# A nanobody against a helical face of an Acidobacterium lipoprotein

A single leucine stands out at this site on an Acidobacterium lipoprotein. It is the only large hydrophobic side chain on a helical surface made mostly of aspartates, lysines and neutral polar residues.

Target sequence: MTVAVVGALLLCASPAARAANRAANMQKTALKLQNDLDQSLSESNFDALRRMVLRKDAATLVDAANARAQGHRPKRGPLHKAEKDLEKAFSSGLLNTDDATQLNLDLADFKDAVKNKYHKP

Starting nanobody (VHH): QVQLVESGGGLVQAGGSLRLSCAASGFIDSIDRMHWYRQAPGKEREWVAAINTGNGSAHYADSVKGRFTISRDNAKNTVYLQMNSLKPEDTAVYYCNVEEGGPGGRRTYYWGQGTQVTVSA

Co-folded model of the target and the binder:
Amino acid sequence: MTVAVVGALLLCASPAARAANRAANMQKTALKLQNDLDQSLSESNFDALRRMVLRKDAATLVDAANARAQGHRPKRGPLHKAEKDLEKAFSSGLLNTDDATQLNLDLADFKDAVKNKYHKP
Amino acid sequence: QVQLVESGGGLVQAGGSLRLSCAASGFIDSIDRMHWYRQAPGKEREWVAAINTGNGSAHYADSVKGRFTISRDNAKNTVYLQMNSLKPEDTAVYYCNVEEGGPGGRRTYYWGQGTQVTVSA
């Protein structure tokens, strides 16, 4: 019955629709960062312990996005700490320049999604 | 399999404006981010601006914030760079760059051949 609703659809996004969009944007951006980080760490100058910690930081971003998708509020402290650690790592000089640029953009996109700042496609 | 065509470069006096365009052909279903980079003679390539194709988030290098604006046409896979208040140090070959791939997928980058921007004093 999806076709029959087109002419009667409300044009305003509901609070529930905005919350779902926020969670989806957080999930997409967190997963992109996690994937890109995995690819970049293998060629980085980080030691094995640092690589493990950074992967855990990315997983924390994903967990926050999934909590939002389930209607839960993510724990602010762990999320903030993970974001700061990732920022420090991406500016450390231990990644090549292109990887650092990409990962900083991935993180910035995630942070925009957390603030529910989005732009129409 | 993806071709990028930059246009809009030229010679302009300091303080002037140019608008660069980059059209992606070959119809990629999963463009994640579109970028502008530049490379001045004898210098390393530097990132200038990026736009996320999903949510429209835009980001800029500090050297161009407030003067340059990145935007896109969703229907045409085209990205634009509006460059205002141009300075001689903006002189460079400007390259379009496209990130193809999604969360959990293989990431691929495509580069255009570049368009020359020359800003005279």

All structures and outcomes here were computed, with no binding measurements behind them. Residues are numbered sequentially along each chain, not by an antibody scheme.

In the starting model, that leucine, target L105, lay against binder R33 in CDR1, W47 in the framework, and A50 and H59 in CDR2. The binder's CDR3 reached target K28, K32, N35, D36 and Q102. Each trial mutated the baseline, the best nanobody so far.

## Trial 1: R33I + N55Y

R33I + N55Y scored far below the baseline. Binder R33 had covered target L105 and formed salt bridges with D106 and D109, whereas binder N55 only grazed the surface. The variant could not be placed reliably. Removing a positive charge beside two aspartates is a plausible cause, although the tyrosine may have contributed.

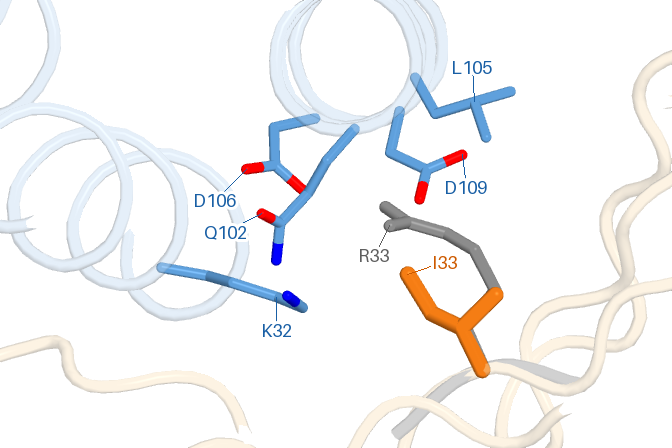
R33I laid onto the earlier pose near target L105, D106 and D109, with the old side chain gray, the new one orange and target residues blue. Only one of the repeated predictions is pictured each time, with dashes for its possible hydrogen bonds; the text goes by what most predictions agree on, which may be fewer bonds.

## Trial 2: N52S + S57I

N52S + S57I left predicted affinity essentially unchanged and was not kept. Binder S52 preserved the hydrogen bond to target D109. Binder I57 traded serine's hydrogen bond to target D112 for packing against D112 and H119, suggesting that this bond was replaceable.

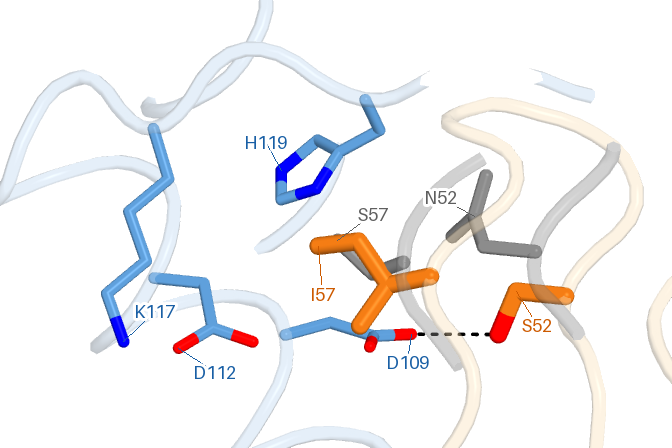
N52S + S57I beside target D109, D112, K117 and H119.

## Trial 3: H59V + P103D

H59V + P103D was far inferior by the score. Binder H59 had touched target L105 and A108 and hydrogen-bonded to D109, while binder P103 had rested on target K28 and L31. No dependable pose emerged. Valine cannot supply histidine's hydrogen bond, and aspartate lacks proline's nonpolar ring, so either mutation could be responsible.

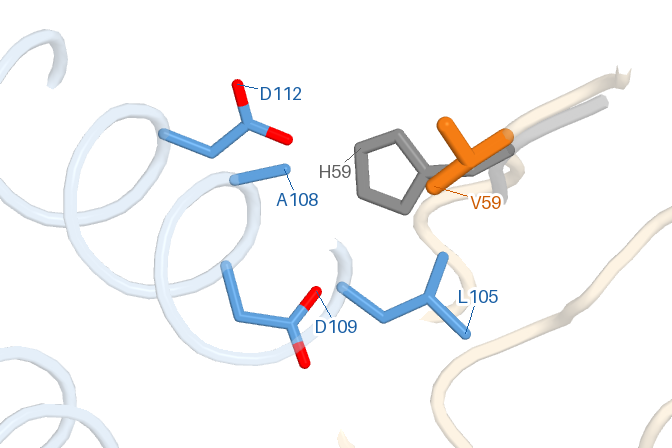
H59V with target L105, A108, D109 and D112.

## Trial 4: A58T

A58T scored level with the baseline, which stayed in place. Neither side chain made lasting contact with the target. The hydrogen bond from binder Y109 to target Q102 disappeared without evident cost.

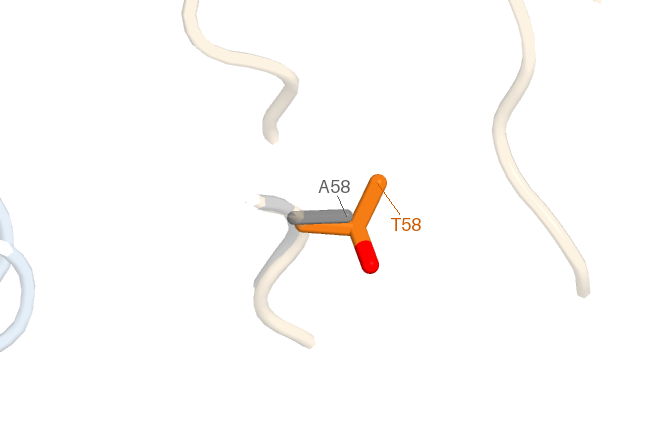
A58T, with no target residue close enough to draw.

## Trial 5: G56T

G56T made no appreciable difference to the score and was set aside. Neither residue engaged the target steadily. Elsewhere, binder D32 gained a salt bridge with target K32, perhaps offsetting the loss of binder N52's packing on target D109 and binder S57's hydrogen bond to target D112.

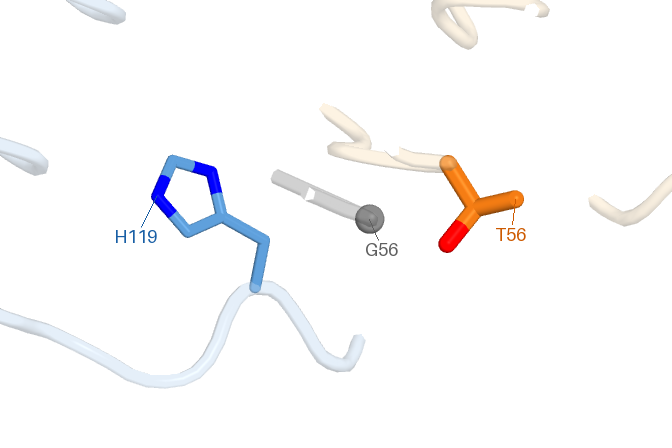
G56T near target H119.

## Trial 6: G54A

With G54A, predicted affinity was about the same, so glycine stayed. The added methyl group reached target K28, but this small contact apparently counted for little.

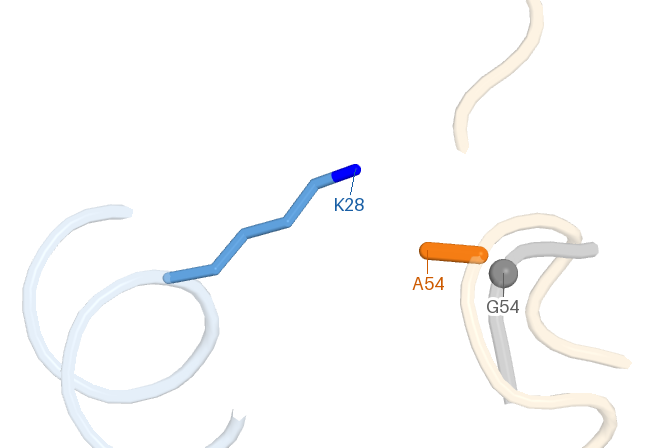
G54A beside target K28.

## Trial 7: G104L

G104L scored far above the baseline and was carried forward. Glycine had only brushed target N35, but now the backbones of binder L104 and P103 both hydrogen-bonded to it. Binder P103 also gained packing on target K32, and binder R33 on target D106. Because leucine's contact came through its backbone, it may have worked by restricting a flexible loop to a useful shape.

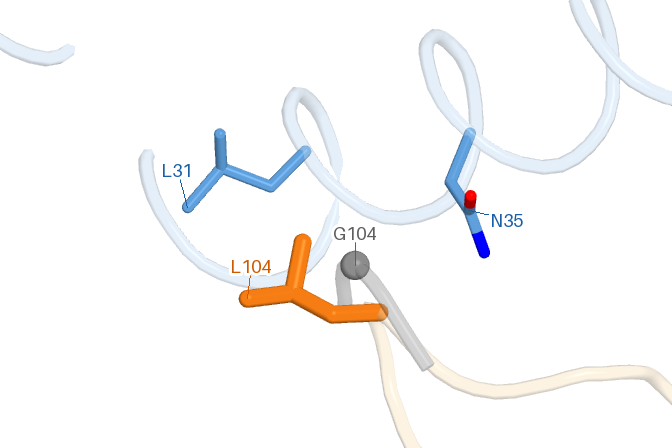
G104L with target L31 and N35.

## Trial 8: S57R + P103W

Predicted affinity was much lower for S57R + P103W. Binder R57 formed a salt bridge with target D112 but approached the positive K117. Binder W103 held no steady contact, giving up proline's packing on target K28 and K32 and its backbone bond to N35. Repulsion, a disturbed CDR3, or both may have outweighed the new bridge.

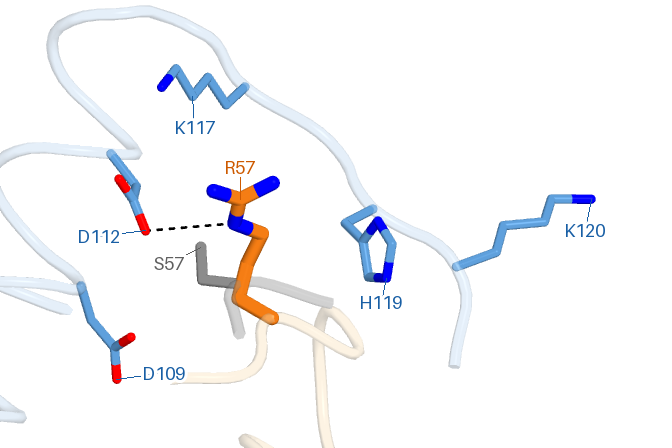
S57R among target D112, K117 and H119.

## Trial 9: P103E + G105E

P103E + G105E fell far below the baseline in score. Both glutamates kept backbone bonds to target N35, but binder position 105 lost its bond to target Q39, and binder R33 lost some contact with target L105 and D106. Extra negative charge may suit this aspartate-rich face poorly, though the contacts do not clearly explain so large a drop.

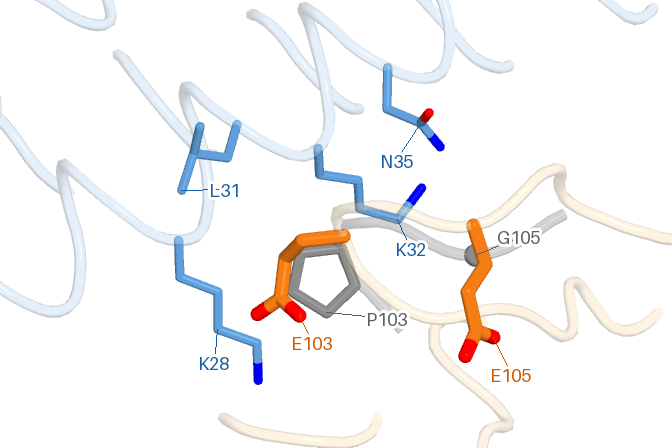
P103E + G105E with target K28, L31, K32 and N35.

## Trial 10: D32Y + N55S

D32Y + N55S was superior by the score and became the baseline. Binder Y32 lay against target K32, as aspartate had, while binder S55 gained a backbone-to-backbone hydrogen bond with target H119. Binder R33 also no longer sat close to the like-charged target K32. Both changes could have helped, and neither mutation was tested alone.

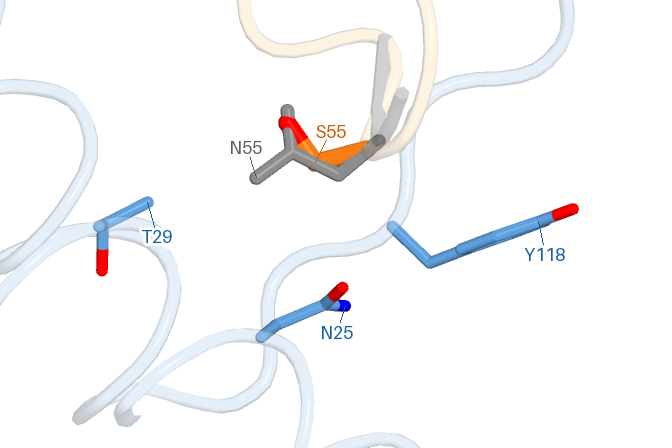
N55S near target N25, T29 and Y118.

## Trial 11: A50V + S57N

A50V + S57N gave much lower predicted affinity. Binder V50 still touched target L105, and binder N57 hydrogen-bonded to target D112, H119 and the K117 backbone. However, target D109 lost its packing with binder N52 and its hydrogen bond with binder H59. The larger side chains may have displaced useful neighbours.

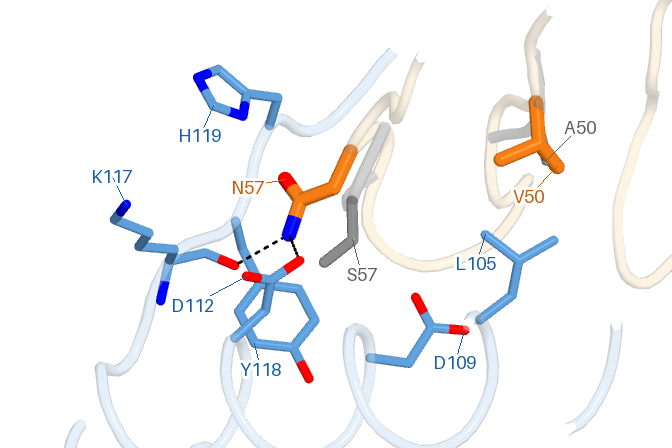
A50V + S57N with target L105, D109, D112, K117 and H119.

## Trial 12: Y32S + P103W

By the score, Y32S + P103W was far inferior. Binder S32 still touched target K32, but binder W103 lost all of proline's contacts with target K28, L31, K32 and N35. The repeat of trial 8's pattern suggests that tryptophan fitted this loop poorly, although it was paired with another mutation both times.

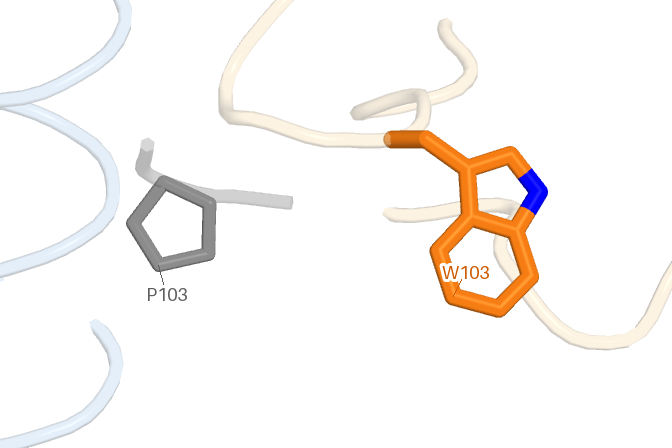
P103W, with the old binder laid onto the new pose and no target residue close enough to draw.

## Trial 13: H59N + E99N

H59N + E99N scored below the baseline. Binder N59 stayed against target L105 but lost contact with A108 and the hydrogen bonds to D109 and D112. Binder N99 kept its bond to target Q102 and shed both the K32 salt bridge and the like-charge encounters with D36 and D106. That relief apparently did not cover the losses.

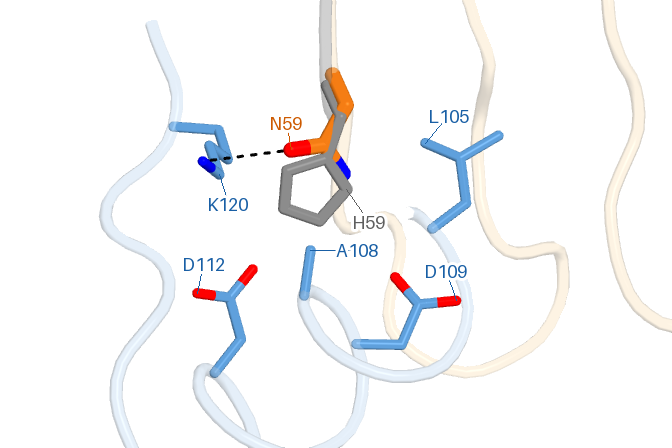
H59N beside target L105, A108, D109 and D112.

## Trial 14: G56W + S57A

G56W + S57A lowered predicted affinity. Binder W56 gained packing on target H119 and P121, while binder A57 gave up both bonding and packing with target D112. Isoleucine had provided packing there in trial 2, so keeping some contact may matter, though the bulky tryptophan could also be at fault.

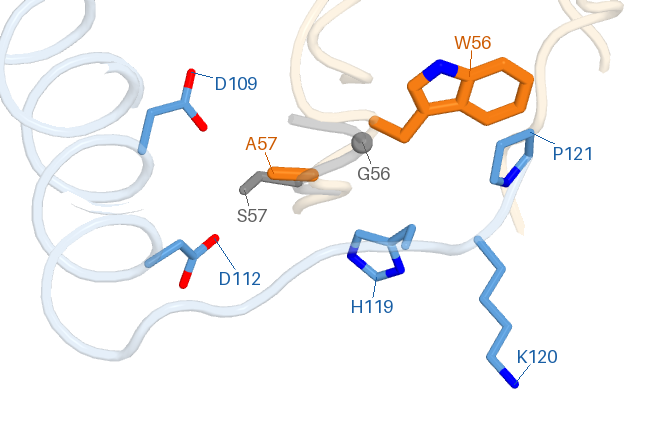
G56W + S57A near target D112, H119 and P121.

## Trial 15: Y32F + S55K

Y32F + S55K scored far below the baseline. Binder F32 remained against target K32. Binder K55 exchanged the backbone bond with target H119 for one with Y118 and leaned on both. Meanwhile, binder N52, S57 and H59 lost packing on target D109, D112 and A108, respectively, suggesting that CDR2 sat less snugly.

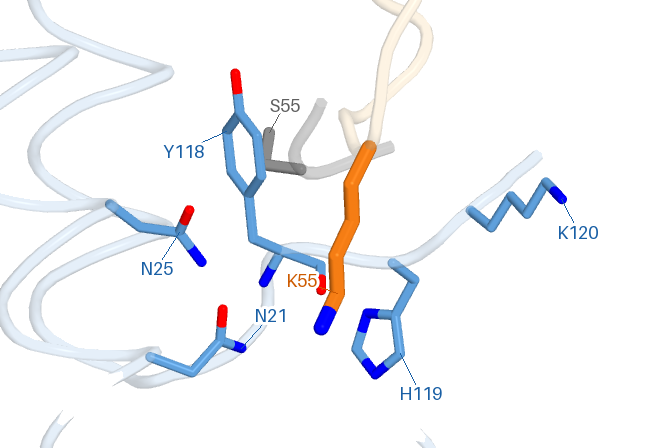
S55K with target N25, Y118, H119 and K120.

## Trial 16: G54F + Y109H

Predicted affinity was higher with G54F + Y109H, which became the baseline. Binder F54 spread across target N25, K28 and T29, while binder H109 preserved the hydrogen bond to target Q102. The gain came despite binder P103 and G105 losing contacts. The phenyl ring reached more surface than alanine had in trial 6, making it a plausible contributor, but its effect was not isolated.

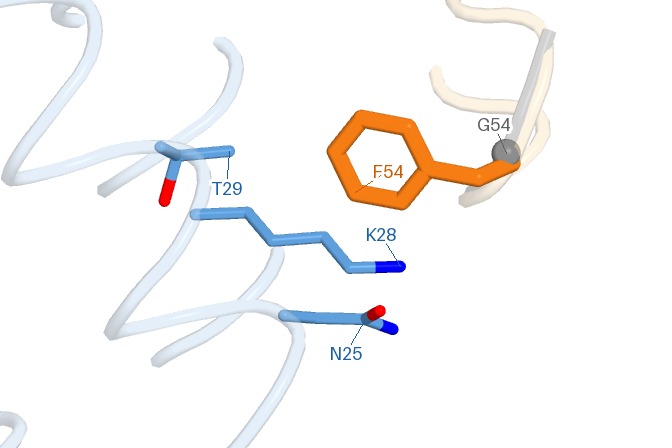
G54F beside target N25, K28 and T29.

## Trial 17: Y32Q + N52D

Y32Q + N52D proved far inferior by the score. Binder Q32 hardly reached target K32, where tyrosine had rested. Binder D52 gained a salt bridge with target K28 but replaced a hydrogen bond to D109 with a close approach of two negative charges. Both the lost packing and the repulsion could have hurt.

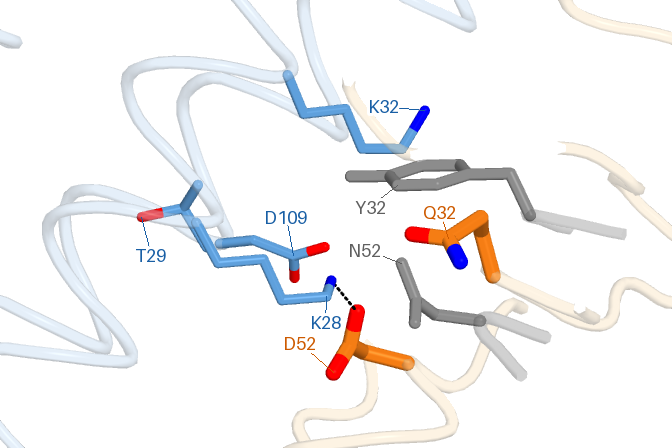
Y32Q + N52D with target K28, T29, K32 and D109.

## Trial 18: R33L + H59Y

For R33L + H59Y, predicted affinity was much lower. Binder R33 and H59 had together flanked target L105 and engaged D106, D109 and D112. The variant had no reliable pose, so the explanation is tentative: leucine cannot form salt bridges, and tyrosine may not fit histidine's place.

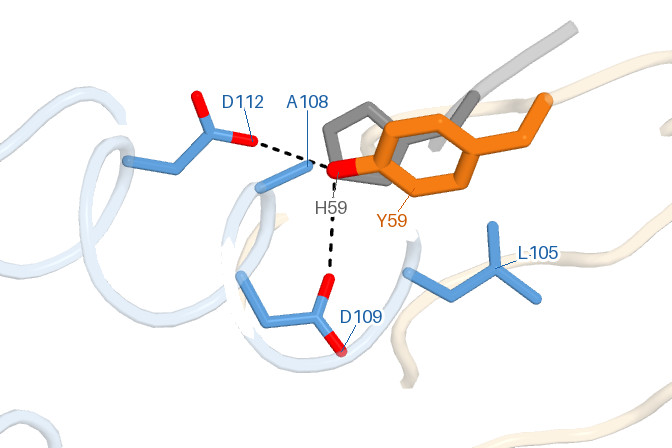
H59Y near target L105, A108, D109 and D112.

## The resulting design

The best design came from trial 16 and scored far above the start, carrying D32Y + G54F + N55S + G104L + Y109H. Its interface was predicted with confidence, although the earlier backbone bonds from binder S55, P103 and L104 were not among its steady contacts.

Final sequence: QVQLVESGGGLVQAGGSLRLSCAASGFIDSIYRMHWYRQAPGKEREWVAAINTFSGSAHYADSVKGRFTISRDNAKNTVYLQMNSLKPEDTAVYYCNVEEGGPLGRRTHYWGQGTQVTVSA

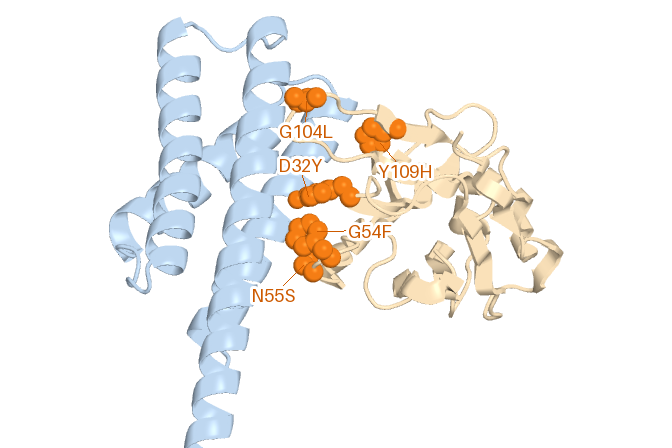
The whole final complex, with the target pale blue, the binder pale orange and side chains that differ from the start as orange spheres.

## What this target wants from a binder

The predictions favor surrounding target L105 with binder R33, W47, A50 and H59 while offering positive charge or hydrogen bond donors to the adjacent aspartates. On the binder, that means arginine at 33, histidine at 59, a small neutral donor at 52, and serine at 57, where isoleucine was also tolerated. Binder E99, R107 and H109 supply further contacts around target Q102.

Around this core, the predictions favor binder Y32 against target K32, binder F54 across target N25, K28 and T29, and serine at binder position 55. In CDR3 they favor P103 followed by L104, the only mutation to raise the score on its own.

They disfavor variants that replace binder R33 or H59, put an acid beside target D109, or bring tryptophan or acidic residues to binder position 103, though each warning rests on paired mutations. New contacts near target H119 did not raise predicted affinity when contacts around target D109 loosened.